The target is a response regulatory domain-containing protein from Tessaracoccus.

Target sequence: MSPTVLVVEDDADVRSLIAFALGLDESWRVLTADSVAAALTVLESDGDVDIVLTDGQLGDGTSETVRAAAAPRPVVLLSAWADGPSANRVPETGYAVRIAKPFDPMTLSAALSSALAARSQHPDGE

Starting minibinder: SNNKKEKKKKRKKQGEKLQKLLKKAFKAFIKKARKDPPGDEELVASIKSWQTQLKELIKKRFQ

This is the structural model for those sequences.
């Protein structure tokens, strides 16, 4: 029983790379969305999404909208290398893990598995 | 046996497809890096250097 990841990425080539890498050896059931609107449709459907991997900036909005709709599922952020020091800091609360671009596609599955395993099983309250 | 040869050929094809997809994705990363701010050639160079390292890592993994 493979867990289901929703991959949200507006660039078709980046989306294809991620989907192929995560689908190797049937490690994940991979659903994709090319926009915020498409991601919201998937999250509202009967599909069983366990975790979301989303780009920070999408053509029709940002990861913040996707994260809000995905809750309480863990969300992993693909952060841009070009985040500026003052204006582009995304609040760290609400994202299970952040992965910088460019990334090693062979490390994605382990990162997603760790985020899924760590979701609020034993919060410290600190 | 033929089954073991076929499995090895499948892994090589998976590695080759991953390399093709990686190349296309890195073209996209480079285009975005050049778009804003213009002239950030250090970022572009680091993306290209990373791409070279990843090609070698994937090649070793799918041998």

All structures and binding effects described here are inferred by computation, not observed in experiments.

The first variant combines Lys17Gln and Leu54Asn. In the starting binder, Lys17 on helix 1 lies against the target's Phe20, and Leu54 on helix 2 against its Asp104. The variant is inferior by the score. Both new residues keep those partners, so the contacts don't explain the drop, and neither swap is carried forward.

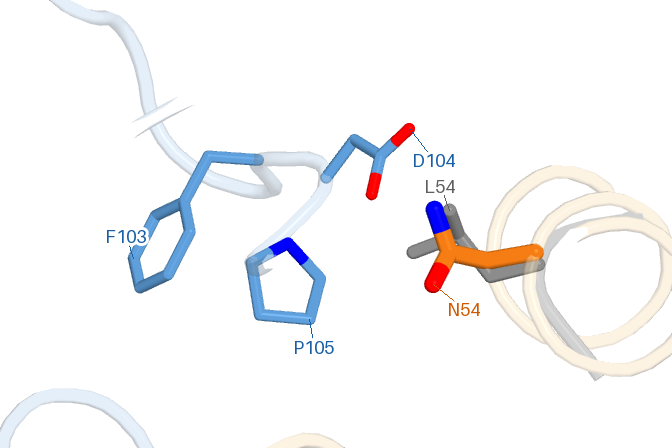
Leu54Asn near the target's Phe103, Asp104 and Pro105, with the old side chain in gray, the new one in orange and target residues in blue. Only one of the repeated predictions is pictured each time, with dashes for its possible hydrogen bonds; the text goes by what most predictions agree on, which may be fewer bonds.

Next come Leu18Phe and Trp50Lys. Leu18 touches the target's Phe20 and Met106, while Trp50 covers its Pro102, Phe103 and Asp104. This pair is superior by the score and becomes the best design so far. Phe18 keeps the leucine's partners and also reaches the target's Leu17, Ala21, Leu24 and Pro105, whereas Lys50 retains only Pro102. On helix 2, Leu57 and Ile58 take over from Phe62 against Met106. The ring may fill the nonpolar patch better, or removing the bulky tryptophan may let helix 2 settle, but the two effects can't be separated here.

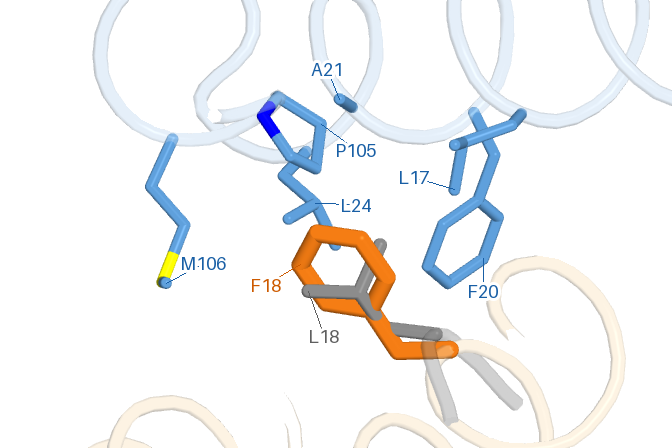
Leu18Phe among the target's Leu17, Phe20, Ala21, Leu24, Pro105 and Met106.

On that new background, Leu22Val, Lys24Leu and Lys50Gly replace residues touching the target's Pro105, Asp13 and Pro102, respectively. The result is far inferior by the score, and the binder has no reliable predicted placement. Valine has less reach, leucine can't complement an acid's charge, and glycine tends to destabilize helices, so any of them could contribute.

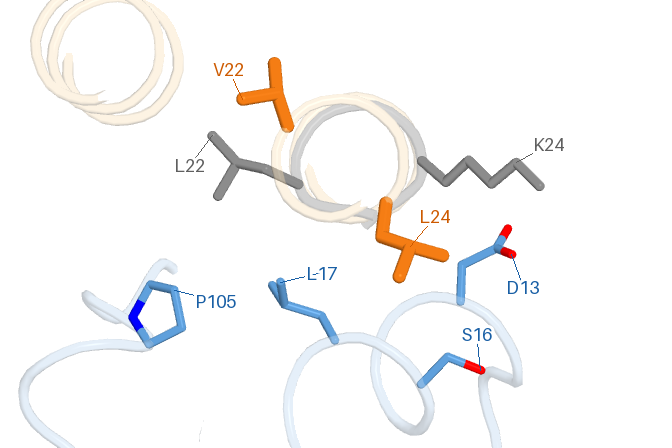
Lys24Leu and Leu22Val, overlaid on the earlier pose, with the target's Asp13, Ser16, Leu17 and Pro105.

Another variant makes Leu21Ala, Lys24Gln and Leu43Gly. The binder's Leu21 sits on the target's Leu17 and Phe20, Lys24 on Asp13, and Leu43 on Trp81. By the score it is far inferior, with no dependable binding mode. Trimming both leucines removes nonpolar surface at opposite ends of the interface, which is a plausible cause, though the lost charge at position 24 may matter too.

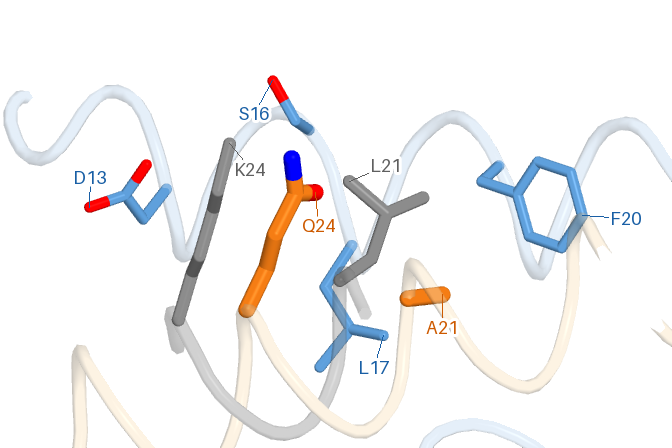
Leu21Ala and Lys24Gln, superposed on the earlier pose, beside the target's Asp13, Ser16, Leu17 and Phe20.

Ala25Glu, Lys32Val and Leu57Phe are tried together. Ala25 nestles against the target's Val14 and Leu17, and Leu57 meets Met106. Lys32 rests on Trp81 and forms a salt bridge with Asp55, though it also lies near the target's like-charged Lys101. The combination proves far inferior by the score, and its position on the target is uncertain. My main suspect is Glu25, which puts a larger, charged group where a methyl group met hydrophobic neighbors.

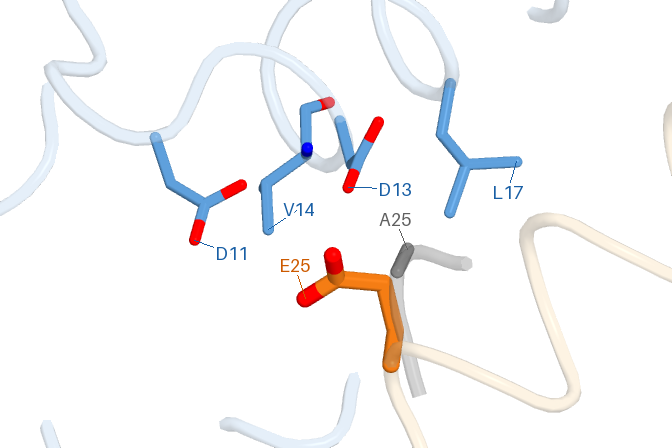
Ala25Glu with the target's Asp11, Asp13, Val14 and Leu17.

With Leu22Asp, Lys24Tyr and Leu57His, the side chains facing the target's Pro105, Asp13 and Met106 all change. This variant also comes out far inferior by the score, without a trustworthy docked structure. Burying aspartate against proline would be costly, and histidine is a more polar partner for methionine than leucine is. Every large drop involving position 24 has come with other swaps, so the lysine's own importance remains open.

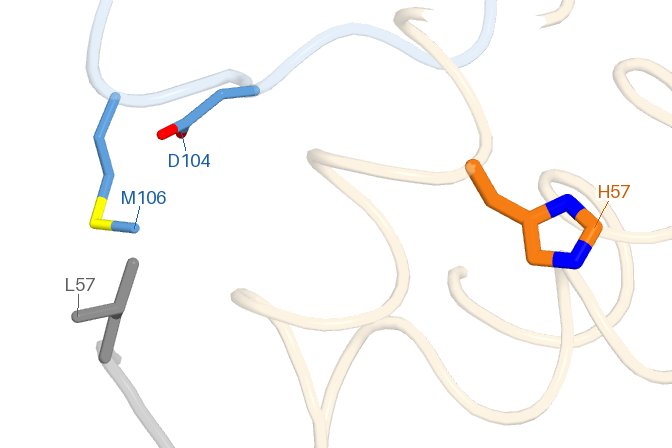
Leu57His, placed on the earlier pose, near the target's Asp104 and Met106.

The following pair is Lys32Gln and Asp36Glu. Lys32 has the Trp81 contact and Asp55 salt bridge just described, while Asp36 only grazes the target's Trp81, Ser86 and Asn88. The score is essentially unchanged, so the best design so far stands. Gln32 stays on Trp81, Glu36 brushes it, and the binder's Lys50 picks up Asp104. Removing the charge at position 32 gives up both the attraction to Asp55 and the repulsion from Lys101, which may roughly cancel.

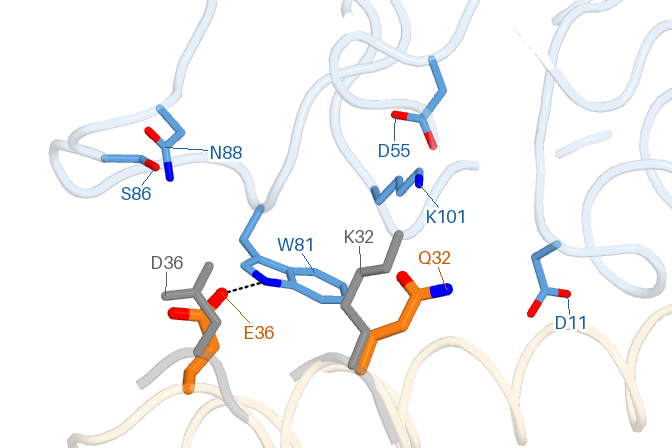
Lys32Gln and Asp36Glu with the target's Asp11, Asp55, Trp81, Ser86, Asn88 and Lys101.

Phe29Arg and Leu43Lys act near the target's Trp81. Both old residues touch it, and Phe29 also contacts Val14, Lys101, Pro102 and Phe103. The variant is far inferior by the score and can't be placed with confidence. Phe29 looks like an anchor in a largely hydrophobic pocket, where arginine would bury a positive charge close to Lys101. Lys43 adds another charge in place of nonpolar packing and may share the blame.

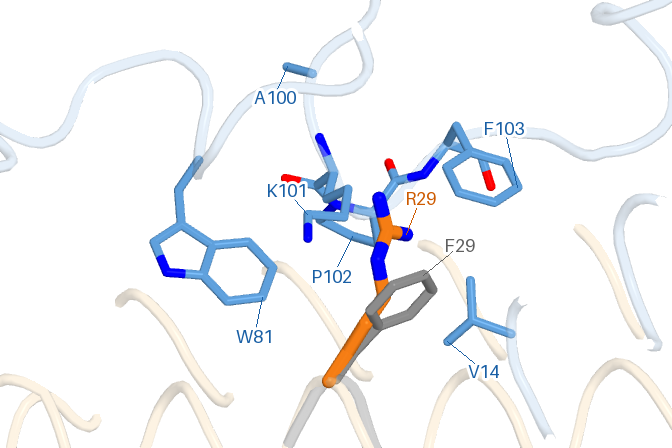
Phe29Arg, laid over the earlier pose, with the target's Val14, Trp81, Ala100, Lys101, Pro102 and Phe103.

Then there are Phe26His and Ala33Asp, at residues that lean on the target's Pro102 and Trp81, respectively. By the score, this design is far inferior. Neither new side chain holds a consistent contact, and the effect spreads: the binder's Phe29 and Ile47 lose Trp81, and Leu57 loses Met106. Polar groups at these packing sites probably disturb how both helices sit.

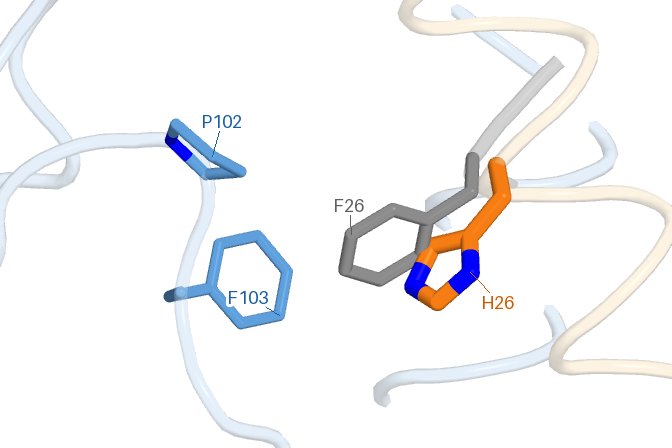
Phe26His beside the target's Pro102 and Phe103.

The next variant carries Phe18Tyr, Leu22Ile and Asp36Leu. Phe18 fills the patch around the target's Phe20 and Met106, Leu22 touches Pro105, and Asp36 skims Trp81, Ser86 and Asn88. It turns out inferior by the score. Tyr18 keeps the same neighbors, Ile22 trades Pro105 for the target's Leu17, and Leu36 lightly touches Trp81 and Pro85. Helix 2 gains contacts with Asp83, Asp104 and Pro105, but Ala33 leaves Trp81 and Phe62 leaves the target's Leu24. A hydroxyl in a nonpolar patch or a beta-branched residue in the helix could be responsible, though the contacts don't settle it.

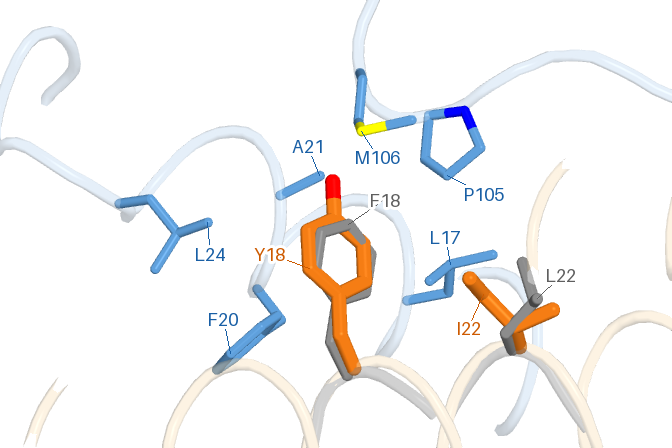
Phe18Tyr and Leu22Ile with the target's Leu17, Phe20, Ala21, Leu24, Pro105 and Met106.

Pro37Asn changes a binder loop residue with no lasting target contact, and Lys50Gln changes the one resting on the target's Pro102. The variant is level with the best design so far by the score and isn't kept. Asn37 just reaches Trp81, Gln50 stays on Pro102 and hydrogen bonds to its backbone, and Leu54 gains Pro105. Position 50 seems not to need a charge, and the added bond may simply replace one with water.

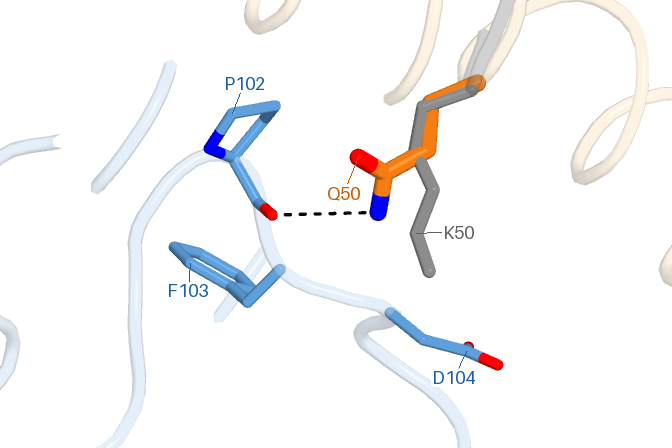
Lys50Gln near the target's Pro102, Phe103 and Asp104.

Lys17Leu, Ala25Leu and Ile47Thr come as a set. Lys17 lies on the target's Phe20, Ala25 on its Val14 and Leu17, and Ile47 spans Trp81 and Pro102. The set is far inferior by the score, leaving no convincing pose. Both glutamate and leucine at position 25 now appear in large drops, which suggests that space there is tight whatever the chemistry. Threonine at 47 also gives up hydrophobic bulk, so this remains an inference.

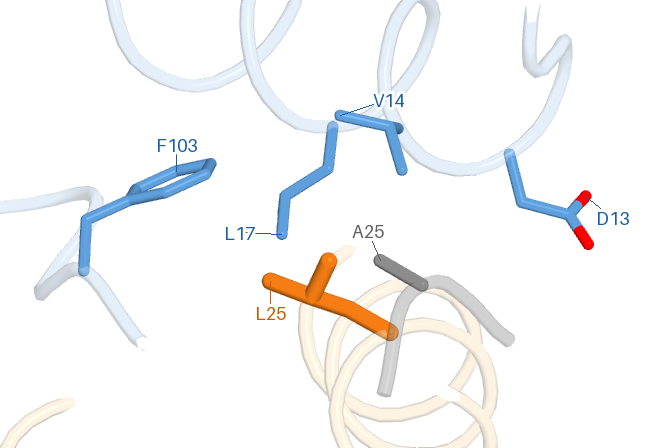
Ala25Leu with the target's Asp13, Val14, Leu17 and Phe103.

Two aromatic residues change in Phe18Gln and Phe26Tyr. The first sits in the target's Phe20 and Met106 patch, and the second against Pro102. The score puts this variant far below the best design so far, and no reliable complex emerges. A polar amide is a poor match for that greasy patch, making Gln18 the likelier cause, although this pair alone can't clear Tyr26.

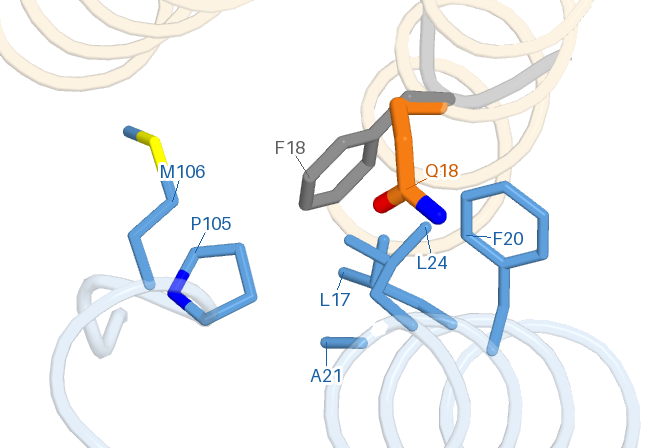
Phe18Gln, overlaid on the earlier pose, among the target's Leu17, Phe20, Ala21, Leu24, Pro105 and Met106.

Asn3Ser, Ala28Ser and Pro37Glu involve residues with little contact. Asn3 and Pro37 have no consistent target partner, and Ala28 only brushes the target's Asp11 and Val14. The variant is superior by the score, and all three swaps enter the best design so far. Ser28 hydrogen bonds to Asp11, Glu37 skims Trp81, Pro85 and Ser86, and Ser3 stays clear of the target. The binder's Asp36 also gains a hydrogen bond to Trp81, while Lys32 is no longer close to Lys101. These polar adjustments at the rim plausibly explain the gain, but no swap is tested alone.

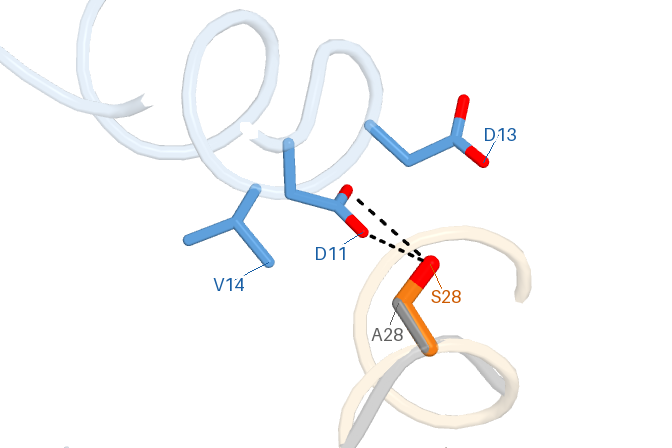
Ala28Ser beside the target's Asp11, Asp13 and Val14.

From this design, Phe18Leu restores the original leucine in the patch around the target's Phe20 and Met106, and Phe26Tyr again alters the ring on Pro102. By the score, it is about a tie, and neither swap is retained. Leu18 touches only Phe20, but the binder's Gln14 and Leu21 pick up the target's Leu24 and Ser16. Tyr26 keeps Pro102 and hydrogen bonds to the backbone of Phe103. Its tolerance here points toward Gln18 as the problem in the earlier pair.

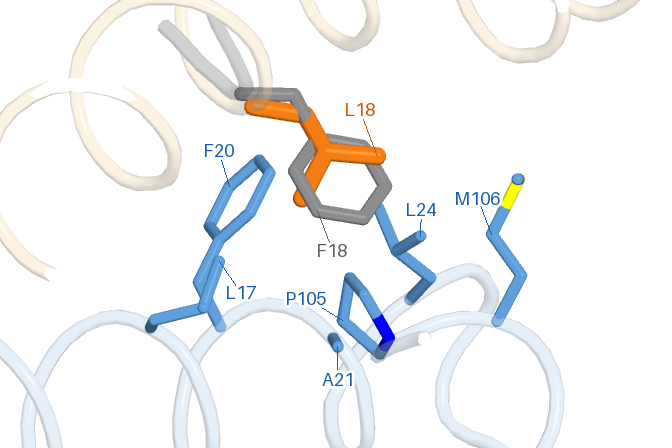
Phe18Leu with the target's Leu17, Phe20, Ala21, Leu24, Pro105 and Met106.

Phe18Leu, at the same patch, is then combined with Lys17Gln and Lys23Arg. Lys17 touches the target's Phe20, and Lys23 has no regular partner. Again the score shows no real change. Gln17 stays on Phe20, Leu18 meets Phe20 and Met106, and Arg23 makes no stable contact. Gln14 and Leu21 make the same gains as before, and Phe62 replaces Leu57 and Ile58 on Met106. Neighbors seem able to compensate for the smaller residue at 18, so the earlier improvement can't be credited to phenylalanine alone. Gln17 is tolerated too, hinting that Asn54 caused the first variant's drop.

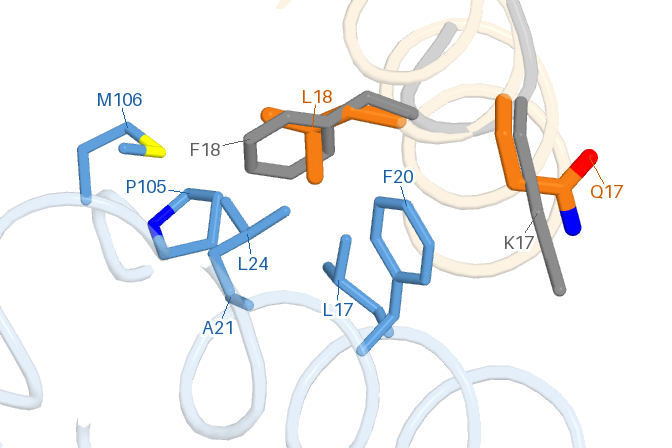
Phe18Leu and Lys17Gln with the target's Leu17, Phe20, Ala21, Leu24, Pro105 and Met106.

Ala33Trp, Lys50Phe and Ile58Met replace residues on the target's Trp81, Pro102 and Met106, respectively. This variant is far inferior by the score. Trp33 still touches Trp81, Phe50 spreads over Pro102, Phe103 and Asp104, and Met58 adds Pro105, while Arg61 reaches Met106. However, the binder's Leu43 and Ile47 lose Trp81, and Asp36 loses its hydrogen bond to it. The bulky Trp33 may crowd out its neighbors, and Phe50 restores the kind of ring that was removed in an earlier improvement.

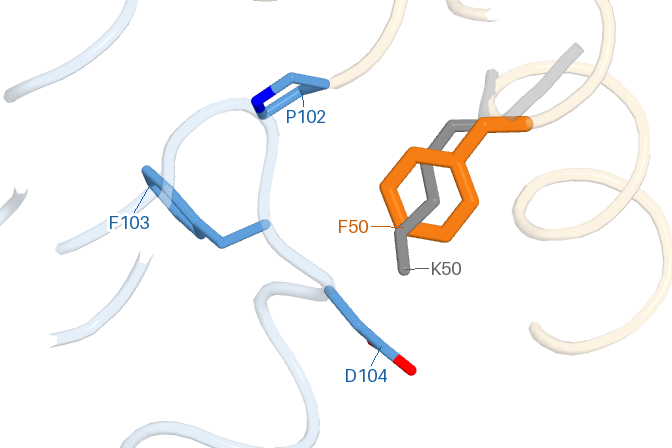
Lys50Phe near the target's Pro102, Phe103 and Asp104.

Lys32Arg and Leu57Ala change the residues lying on the target's Trp81 and Met106. The variant is comparable by the score, so the best design so far is unchanged. Arg32 keeps Trp81 but comes near the positive Lys101, and Ala57 hardly reaches Met106. A large side chain at 57 appears dispensable, perhaps because Phe18 and Ile58 also cover that methionine.

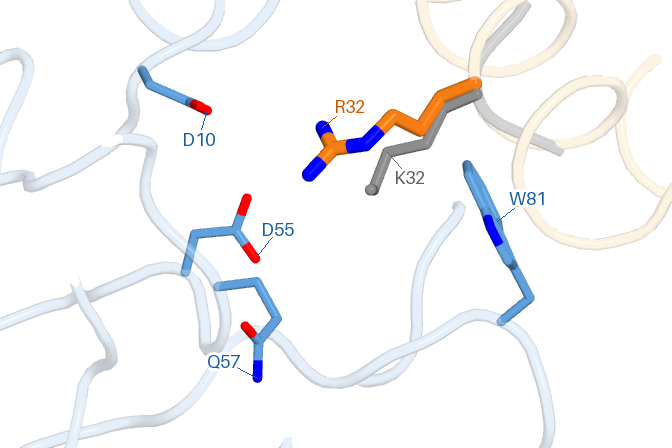
Lys32Arg with the target's Asp10, Asp55, Gln57 and Trp81.

The best design overall carries Asn3Ser, Leu18Phe, Ala28Ser, Pro37Glu and Trp50Lys. It is far superior to the start by the score, and its interface is predicted with confidence.

Final sequence: SNSKKEKKKKRKKQGEKFQKLLKKAFKSFIKKARKDEPGDEELVASIKSKQTQLKELIKKRFQ

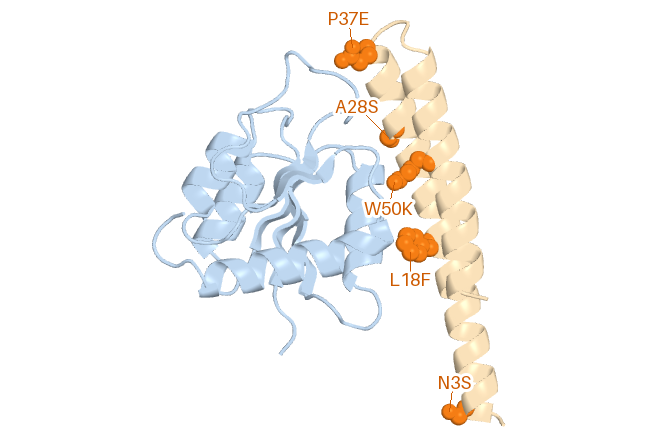
The final complex, with the target in pale blue, the binder in pale orange and side chains that differ from the start as orange spheres.

For this target, the predictions favor a hydrophobic stripe along binder helix 1, though the grouped swaps make each position's role an inference. That means phenylalanine or leucine at 18 and leucines at 21 and 22, covering the target's Leu17, Phe20, Pro105 and Met106. It also means phenylalanine or tyrosine at 26 against Pro102, and phenylalanine at 29 between Val14, Trp81 and Phe103. Alanine is favored at 25 and 33, where room seems limited. Helix 2 supports this with Leu43 and Ile47 on Trp81, Leu54 by Asp104, and Ile58 on Met106.

At the rim, the predictions favor polar residues: Ser28 facing the target's Asp11, Asp36 bonding to Trp81, and lysine or glutamine at 50. Positions 17, 32 and 57 allow some variation. They disfavor charged or strongly polar groups in the hydrophobic stripe, extra bulk at 25 or 33, glycine within the helices, and added contacts that come at the expense of the packing around Trp81.